The target is the ferric uptake regulation protein from Desulfovibrionaceae.

Target sequence: MSTQTEIFKEYLSGNNLKLTHQRKLILDVFITLDRPVSPEELFQEVHSMDAGISLSTVYRTLKHLMQSGVARCMLHSDGVTRYEGLTGHYCRLVCEHCGKRVPLDNPYLHCLQHEVARQEGFHLYECVMELRGICKACMKQRDHGSVEASPSTETRPRERMGACGHAPKGYVRCGQCRHDELGE

Starting minibinder: QEDIESVLKRVLPNYSPEIIEKALRYVENRDVKSPEEAIMIALDFLDDNGFLAEDEEFLKALQ

This is the structural model for those sequences.
């Protein structure tokens, strides 16, 4: 019995749902894969183990996993939403000079993001964070009078904010422009 | 880059075109950010209106 299983079971019970055999199997495969997956990718894995599981059940179980806090989702650059357990990658370092991307896997950061959201009355579905800077190799070349690349067009949207005009969804921001969204 | 109708038909292969059409009309009036979000909204709509059955019962009843 994993901690994720206990969290998910508690969530289901609080919503008058049960941890059915199919929901348990989907959870176990999801945790074992330990990588971002689309609903259809997860379906292919679980269907091979229980042909009675439908794609709709996979979608609905992923929704429950997200609402329980066991999973997060992220809209990837290819336009596909993928899901992963909270032990997956939540944010990335990006070198503005060479475009190198390094995933950050920090459980304390993950916990803080969820705790801050919970304190504001939110169940966090998604967190996207990019830490922009210069990698060690590029900094070394810059110190010797040569920088491989200029910053590209991946500038953060500092003057374009999300739906309320300040930040894209999923970024941790102050709540000053969002106070009317508490009822939604 | 598959359209929402095709995905929904694959998600709900045992449901009539009329049911699929109802869900599509509901979703088209929504501000959705991704195909996956659209499918989840469609499934919630169908579930709320009593169109969805549990896998175990549905498959056993049909097969």

All structures and binding outcomes here are computer predictions, not measurements.

## Round 1: Arg10 and Glu56

What happens with glycine in place of the binder's Arg10 and lysine in place of its Glu56? Arg10, in helix 1, forms a salt bridge with the target's Glu40, while Glu56 grazes its Gln22.

The variant is expected to be a much weaker binder, with no reliable pose. Glycine may cost both a contact and helix stability, though the charge reversal could also matter.

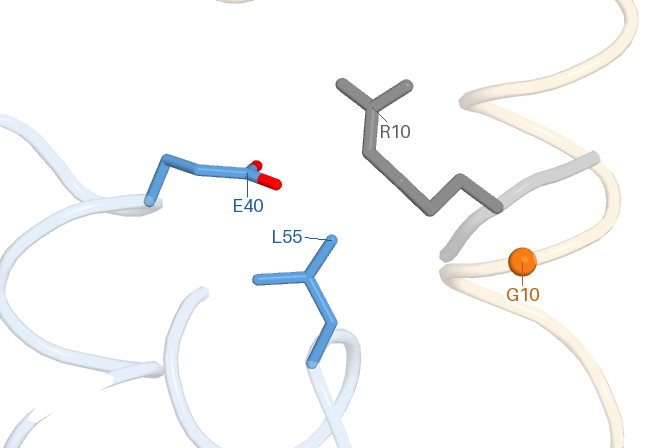
Glycine replaces Arg10 near Glu40 and Leu55, with the old side chain gray, the new orange and target residues blue. Dashes in these pictures mark polar contacts in a single prediction; the text counts only contacts that most of the models share.

## Round 2: Glu36 and Met40

Can helix 3 take serine in place of Glu36 and glutamate in place of Met40? Both rest against the target's Tyr59; Glu36 also meets its Thr81, and Met40 its Lys63 and Tyr83.

A much weaker binder is expected, and its placement is uncertain. Serine shortens one contact residue, while glutamate probably brings charge into a greasy patch.

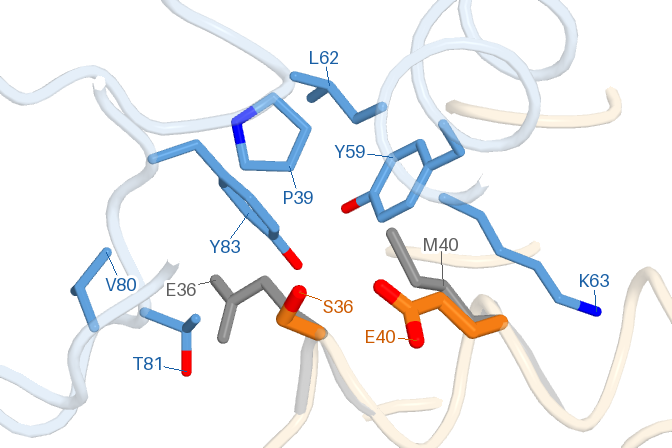
Ser36 and Glu40, overlaid on the earlier pose, with target Tyr59, Lys63, Thr81 and Tyr83.

## Round 3: Lys33 and Leu52

What about valine in place of Lys33 and tyrosine in place of Leu52? These loop residues brush the target's Leu75 and Arg60, respectively.

Predicted binding is about the same, so the starting design remains the current lead. Neither newcomer makes lasting contact. The pose shifts, adding a hydrogen bond from Tyr15 to target Arg60 and a salt bridge from Asp47 to target Lys63, without net benefit.

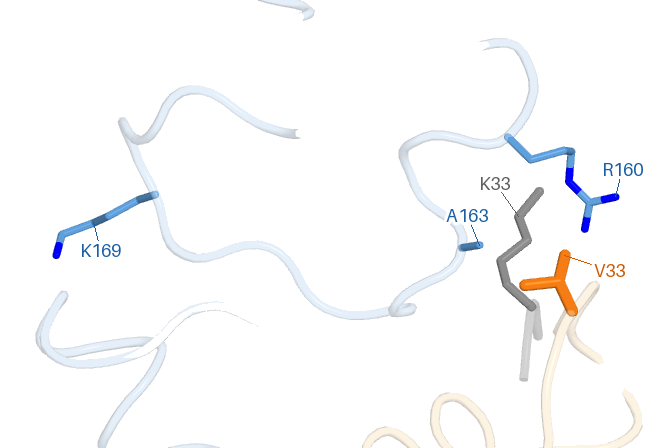
Valine replaces Lys33, with target Arg160, Ala163 and Lys169.

## Round 4: Glu2, Val7 and Met40

How does the binder fare with arginine in place of Glu2, tyrosine in place of Val7 and tryptophan in place of Met40? Glu2 has no lasting contact, Val7 grazes target Tyr59, and Met40 lies against that ring.

We expect a weaker binder, and no dependable pose emerges. Rigid tryptophan may fit poorly where methionine can bend, but three changes obscure the cause.

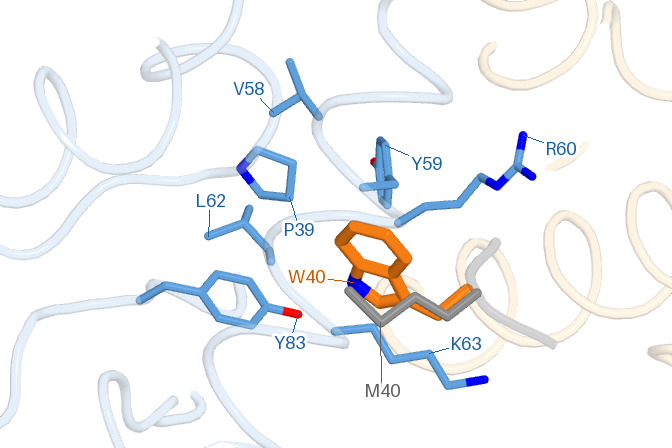
Trp40, overlaid on the earlier pose, with target Tyr59, Leu62, Lys63 and Tyr83.

## Round 5: Asn29 and Leu43

What follows from serine in place of Asn29 and isoleucine in place of Leu43? Asn29, in helix 2, makes no lasting contact; Leu43 sits against the target's Ser56, Tyr59 and Arg60.

This design is expected to be a stronger binder and becomes the current lead. Ile43 keeps Tyr59 and Arg60, while Ser29 stays off the target. The shifted pose loses Asp55's hydrogen bond to target Thr57 and gains the two polar contacts from round 3. Those brought no advantage then, so the contacts alone do not explain the gain.

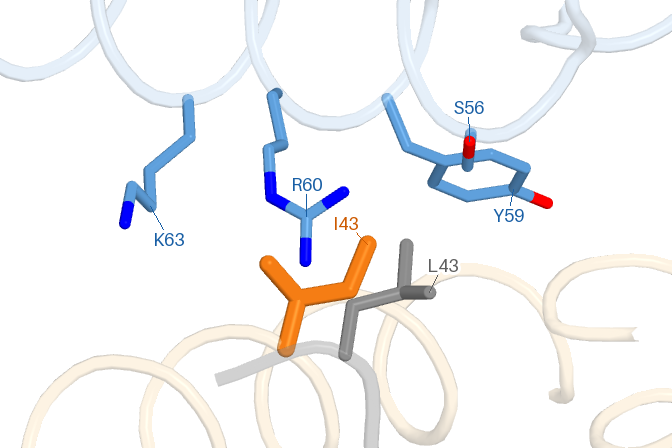
Isoleucine replaces Leu43, with target Ser56, Tyr59, Arg60 and Lys63.

## Round 6: Arg10, Lys33 and Asp44

Suppose we put glutamine in place of Arg10, asparagine in place of Lys33 and leucine in place of Asp44? Arg10 and Asp44 pair with the target's Glu40 and Lys63, and Lys33 skims its Leu75.

The prediction is a far weaker binder without a settled pose. Removing two salt bridges together is a plausible cause.

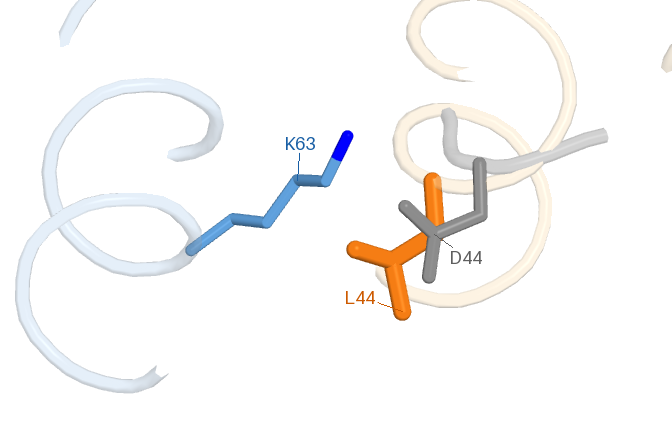
Leucine replaces Asp44 beside target Lys63.

## Round 7: Ser34 and Asp47

What of histidine in place of Ser34 and glutamine in place of Asp47? Ser34 hydrogen-bonds to the target's Thr81, and Asp47 forms salt bridges with its Arg60 and Lys63.

Binding is expected to be much weaker, with no trustworthy pose. Neutral glutamine cannot balance those positive charges, and histidine may be too large for serine's spot.

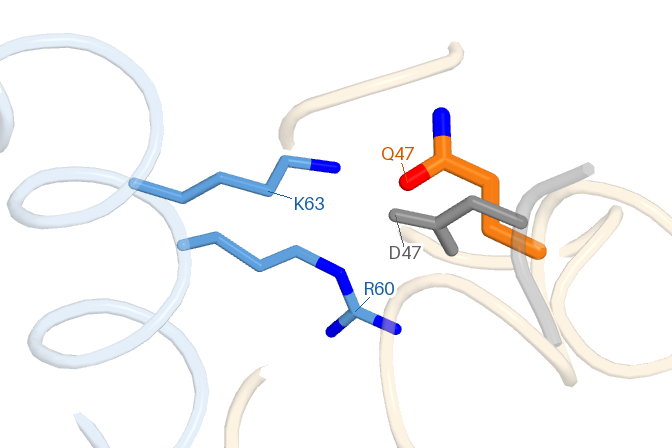
Gln47, overlaid on the earlier pose, with target Arg60 and Lys63.

## Round 8: Ser34 and Ile39

How about lysine in place of Ser34 and methionine in place of Ile39? The serine bonds to target Thr81, and the isoleucine leans on target Tyr59.

Expect a much weaker binder, again without a clear pose. Both side chains grow longer, so crowding is possible.

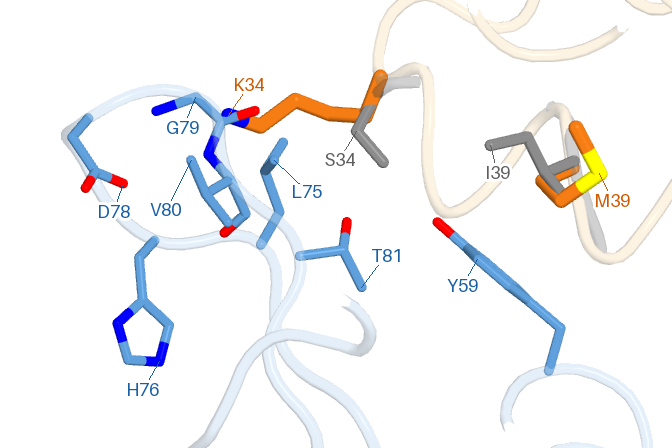
Lys34 and Met39, overlaid on the earlier pose, with target Tyr59, Leu75 and Thr81.

## Round 9: Val11 and Glu36

What do methionine in place of Val11 and aspartate in place of Glu36 do? Val11 nestles among the target's Leu55, Ser56 and Tyr59. Glu36 touches its Pro39, Val80 and Thr81, hydrogen-bonding to the Thr81 backbone.

Together they are expected to give a far weaker binder, whose position is unresolved. Methionine may overfill valine's space, and aspartate may fall short of the backbone.

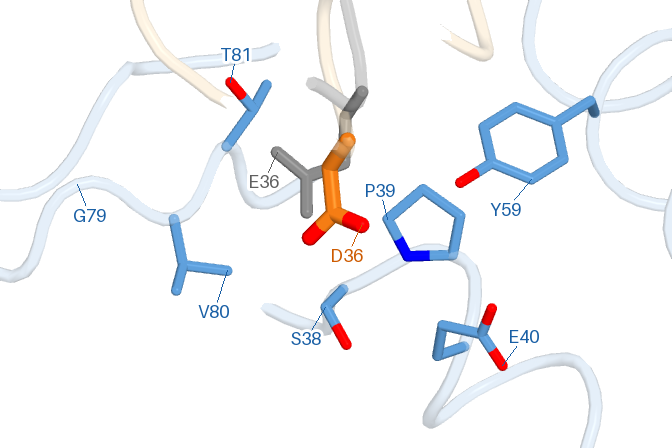
Aspartate replaces Glu36, with target Pro39, Val80 and Thr81.

## Round 10: Arg10 and Ile39

Where do tyrosine in place of Arg10 and valine in place of Ile39 take us? Arg10 pairs with target Glu40, and Ile39 contacts target Tyr59.

A stronger binder is expected, and it becomes the current lead. Tyr10 rests on target Leu55, and Val39 keeps the Tyr59 contact. The salt bridge appears dispensable here, perhaps because a ring offers hydrophobic packing that glycine and glutamine cannot, though valine may contribute too.

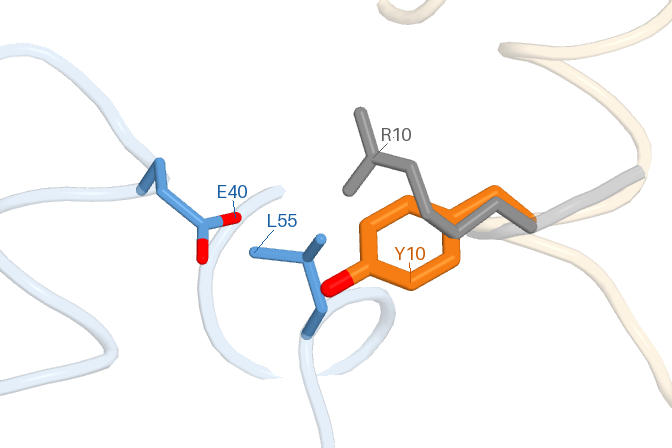
Tyrosine replaces Arg10, with target Glu40 and Leu55.

## Round 11: Asp31, Met40 and Ile41

What comes of glycine in place of Asp31, phenylalanine in place of Met40 and threonine in place of Ile41? Only Met40 steadily contacts the target, at Tyr59, Leu62, Lys63 and Tyr83.

This is expected to be a much weaker binder. Phe40 misses Leu62, and the pose shifts. Tyr10 reaches target Glu40 and Glu36 bonds to target Tyr83, but both hydrogen bonds to target Thr81 disappear. The ring may displace the binder, or the other substitutions may disturb its fold.

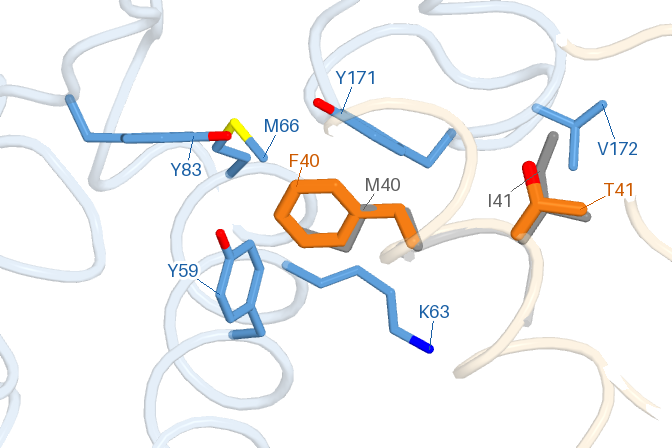
Phe40 and Thr41, with the old binder overlaid on the new pose, and target Tyr59, Lys63 and Tyr83.

## Round 12: Lys33 and Gln63

What about isoleucine in place of Lys33 and glutamate in place of the binder's Gln63? Lys33 grazes the target's Leu75 and Gly79, and Gln63 its Lys18 and Arg23.

The expectation is a far weaker binder. Ile33 still skims Leu75, while Glu63 loses touch. In the shifted pose, Leu52 and Ala53 meet target Arg60 and Asp44 presses on target Lys63, but Tyr15 loses its bond to Arg60. These changes do not clearly explain so large a drop.

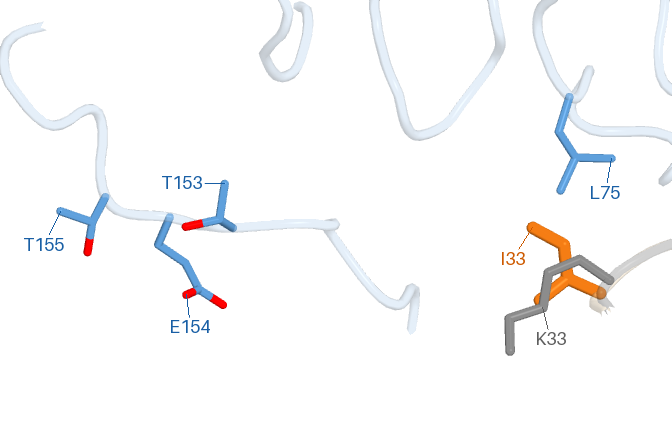
Isoleucine replaces Lys33, with target Leu75, Thr153, Glu154 and Thr155.

## Round 13: Glu37, Ile43 and Glu56

Now what of aspartate in place of Glu37, leucine in place of Ile43 and leucine in place of Glu56? Glu37 has no lasting contact, Ile43 meets target Tyr59 and Arg60, and Glu56 brushes Arg60.

Much weaker binding is predicted, with no secure pose. That fits a preference for isoleucine at 43, but the starting design docks with leucine there, so the other substitutions may share responsibility.

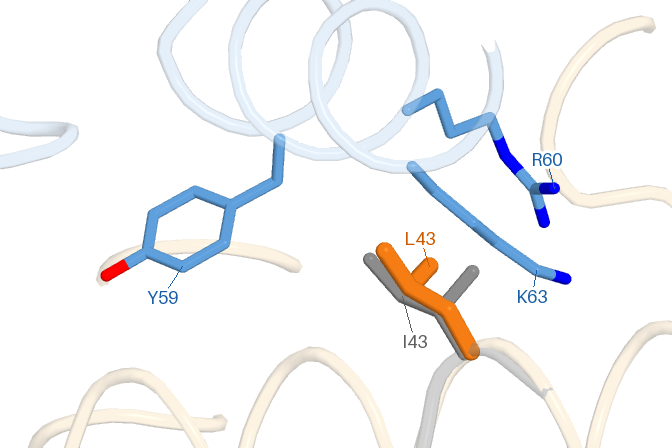
Leucine replaces Ile43, with target Tyr59, Arg60 and Lys63.

## Round 14: Val39, Met40 and Ile41

How does helix 3 respond to tyrosine in place of Val39, arginine in place of Met40 and serine in place of Ile41? The first two lie against target Tyr59; Ile41 makes no lasting contact.

The result is expected to be a much weaker binder, lacking a defined pose. Tyrosine may crowd Tyr59, and arginine may repel target Lys63.

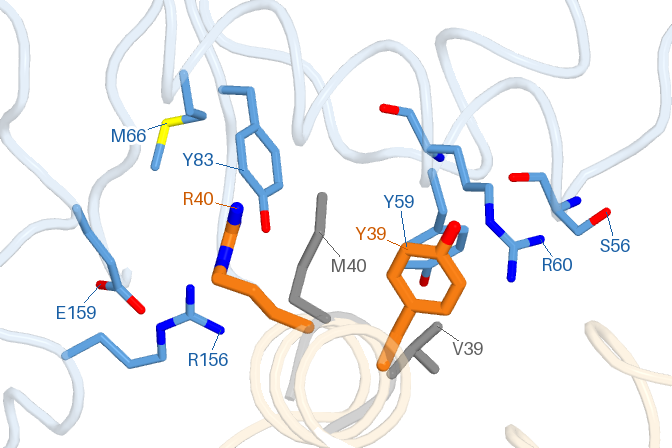
Tyr39 and Arg40, overlaid on the earlier pose, with target Tyr59, Arg60 and Tyr83.

## Round 15: Val7, Glu56 and Glu57

What happens with tyrosine in place of Val7, serine in place of Glu56 and aspartate in place of Glu57? Only Glu56 reaches the target, lightly, at Arg60.

We expect a stronger binder, which becomes the current lead. Tyr7 lies against target Glu40 and hydrogen-bonds to it and to target Tyr59, which Glu36 also meets as the pose shifts. Ser56 and Asp57 make no lasting contact. Tyr7 is the likeliest contributor, though it is not tested alone; its companions or surroundings may explain round 4.

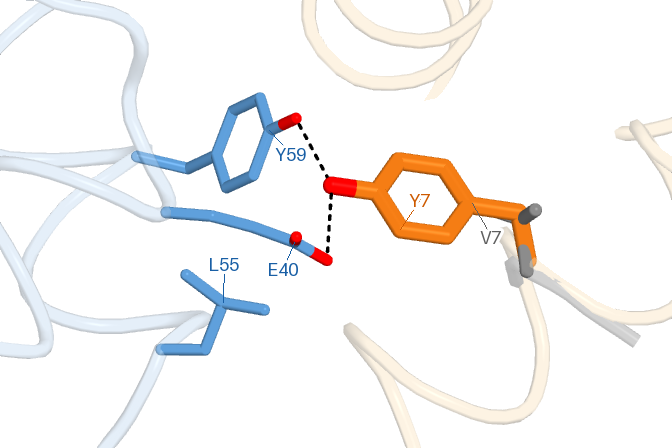
Tyrosine replaces Val7, with target Glu40, Leu55 and Tyr59.

## Round 16: Val11 and Asp47

What about glutamine in place of Val11 and phenylalanine in place of Asp47? Val11 fits against the target's Leu55, Ser56 and Tyr59, and Asp47 pairs with its Arg60 and Lys63.

A far weaker binder is expected, with no convincing pose. A polar group in a hydrophobic spot and the lost negative charge could each be responsible.

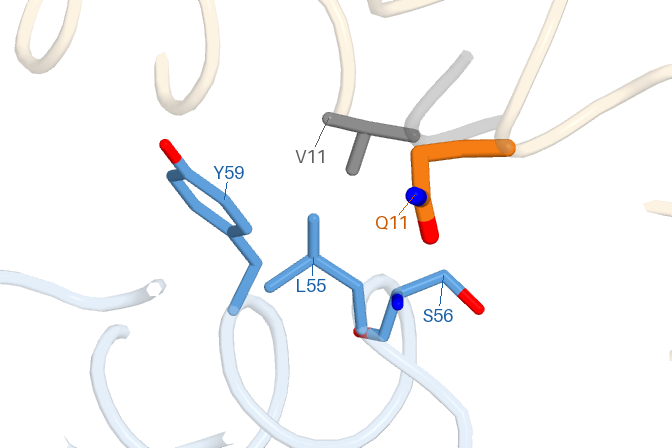
Gln11, overlaid on the earlier pose, with target Leu55, Ser56 and Tyr59.

## What the target wants

The best design comes from round 15 and carries the substitutions of rounds 5, 10 and 15. It is expected to be a much stronger binder than the starting design, with a confidently modelled interface.

Final sequence: QEDIESYLKYVLPNYSPEIIEKALRYVESRDVKSPEEAVMIAIDFLDDNGFLAEDSDFLKALQ

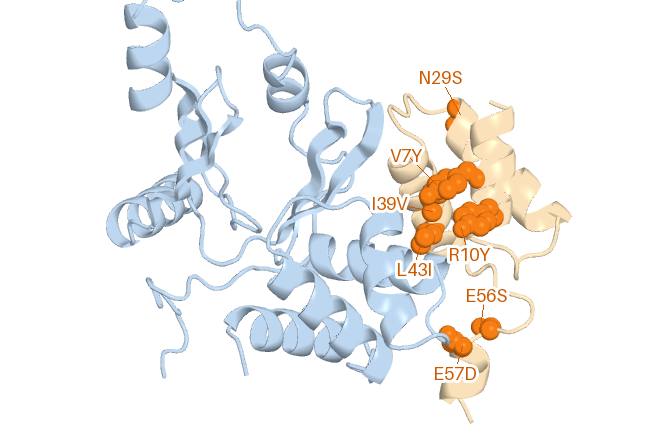
The final complex, with the target pale blue, the binder pale orange and substituted side chains as orange spheres.

The predictions favor a close hydrophobic fit around the target's Tyr59, supplied by compact Val11, Val39 and Ile43 and flexible Met40. They favor tyrosines at binder positions 7 and 10, one bonding to target Glu40 and Tyr59 and the other covering target Leu55.

Around this core, they favor small Ser34 and longer Glu36 for hydrogen bonds to target Thr81. Acidic Asp44 and Asp47 suit the target's basic patch of Arg60 and Lys63, where the binder's Tyr15 adds a hydrogen bond.

They argue against longer side chains at binder positions 11, 34 and 39, rings or charges at 40, shortening Glu36, and neutralizing either aspartate. Since every round combines substitutions, each of these preferences remains an inference.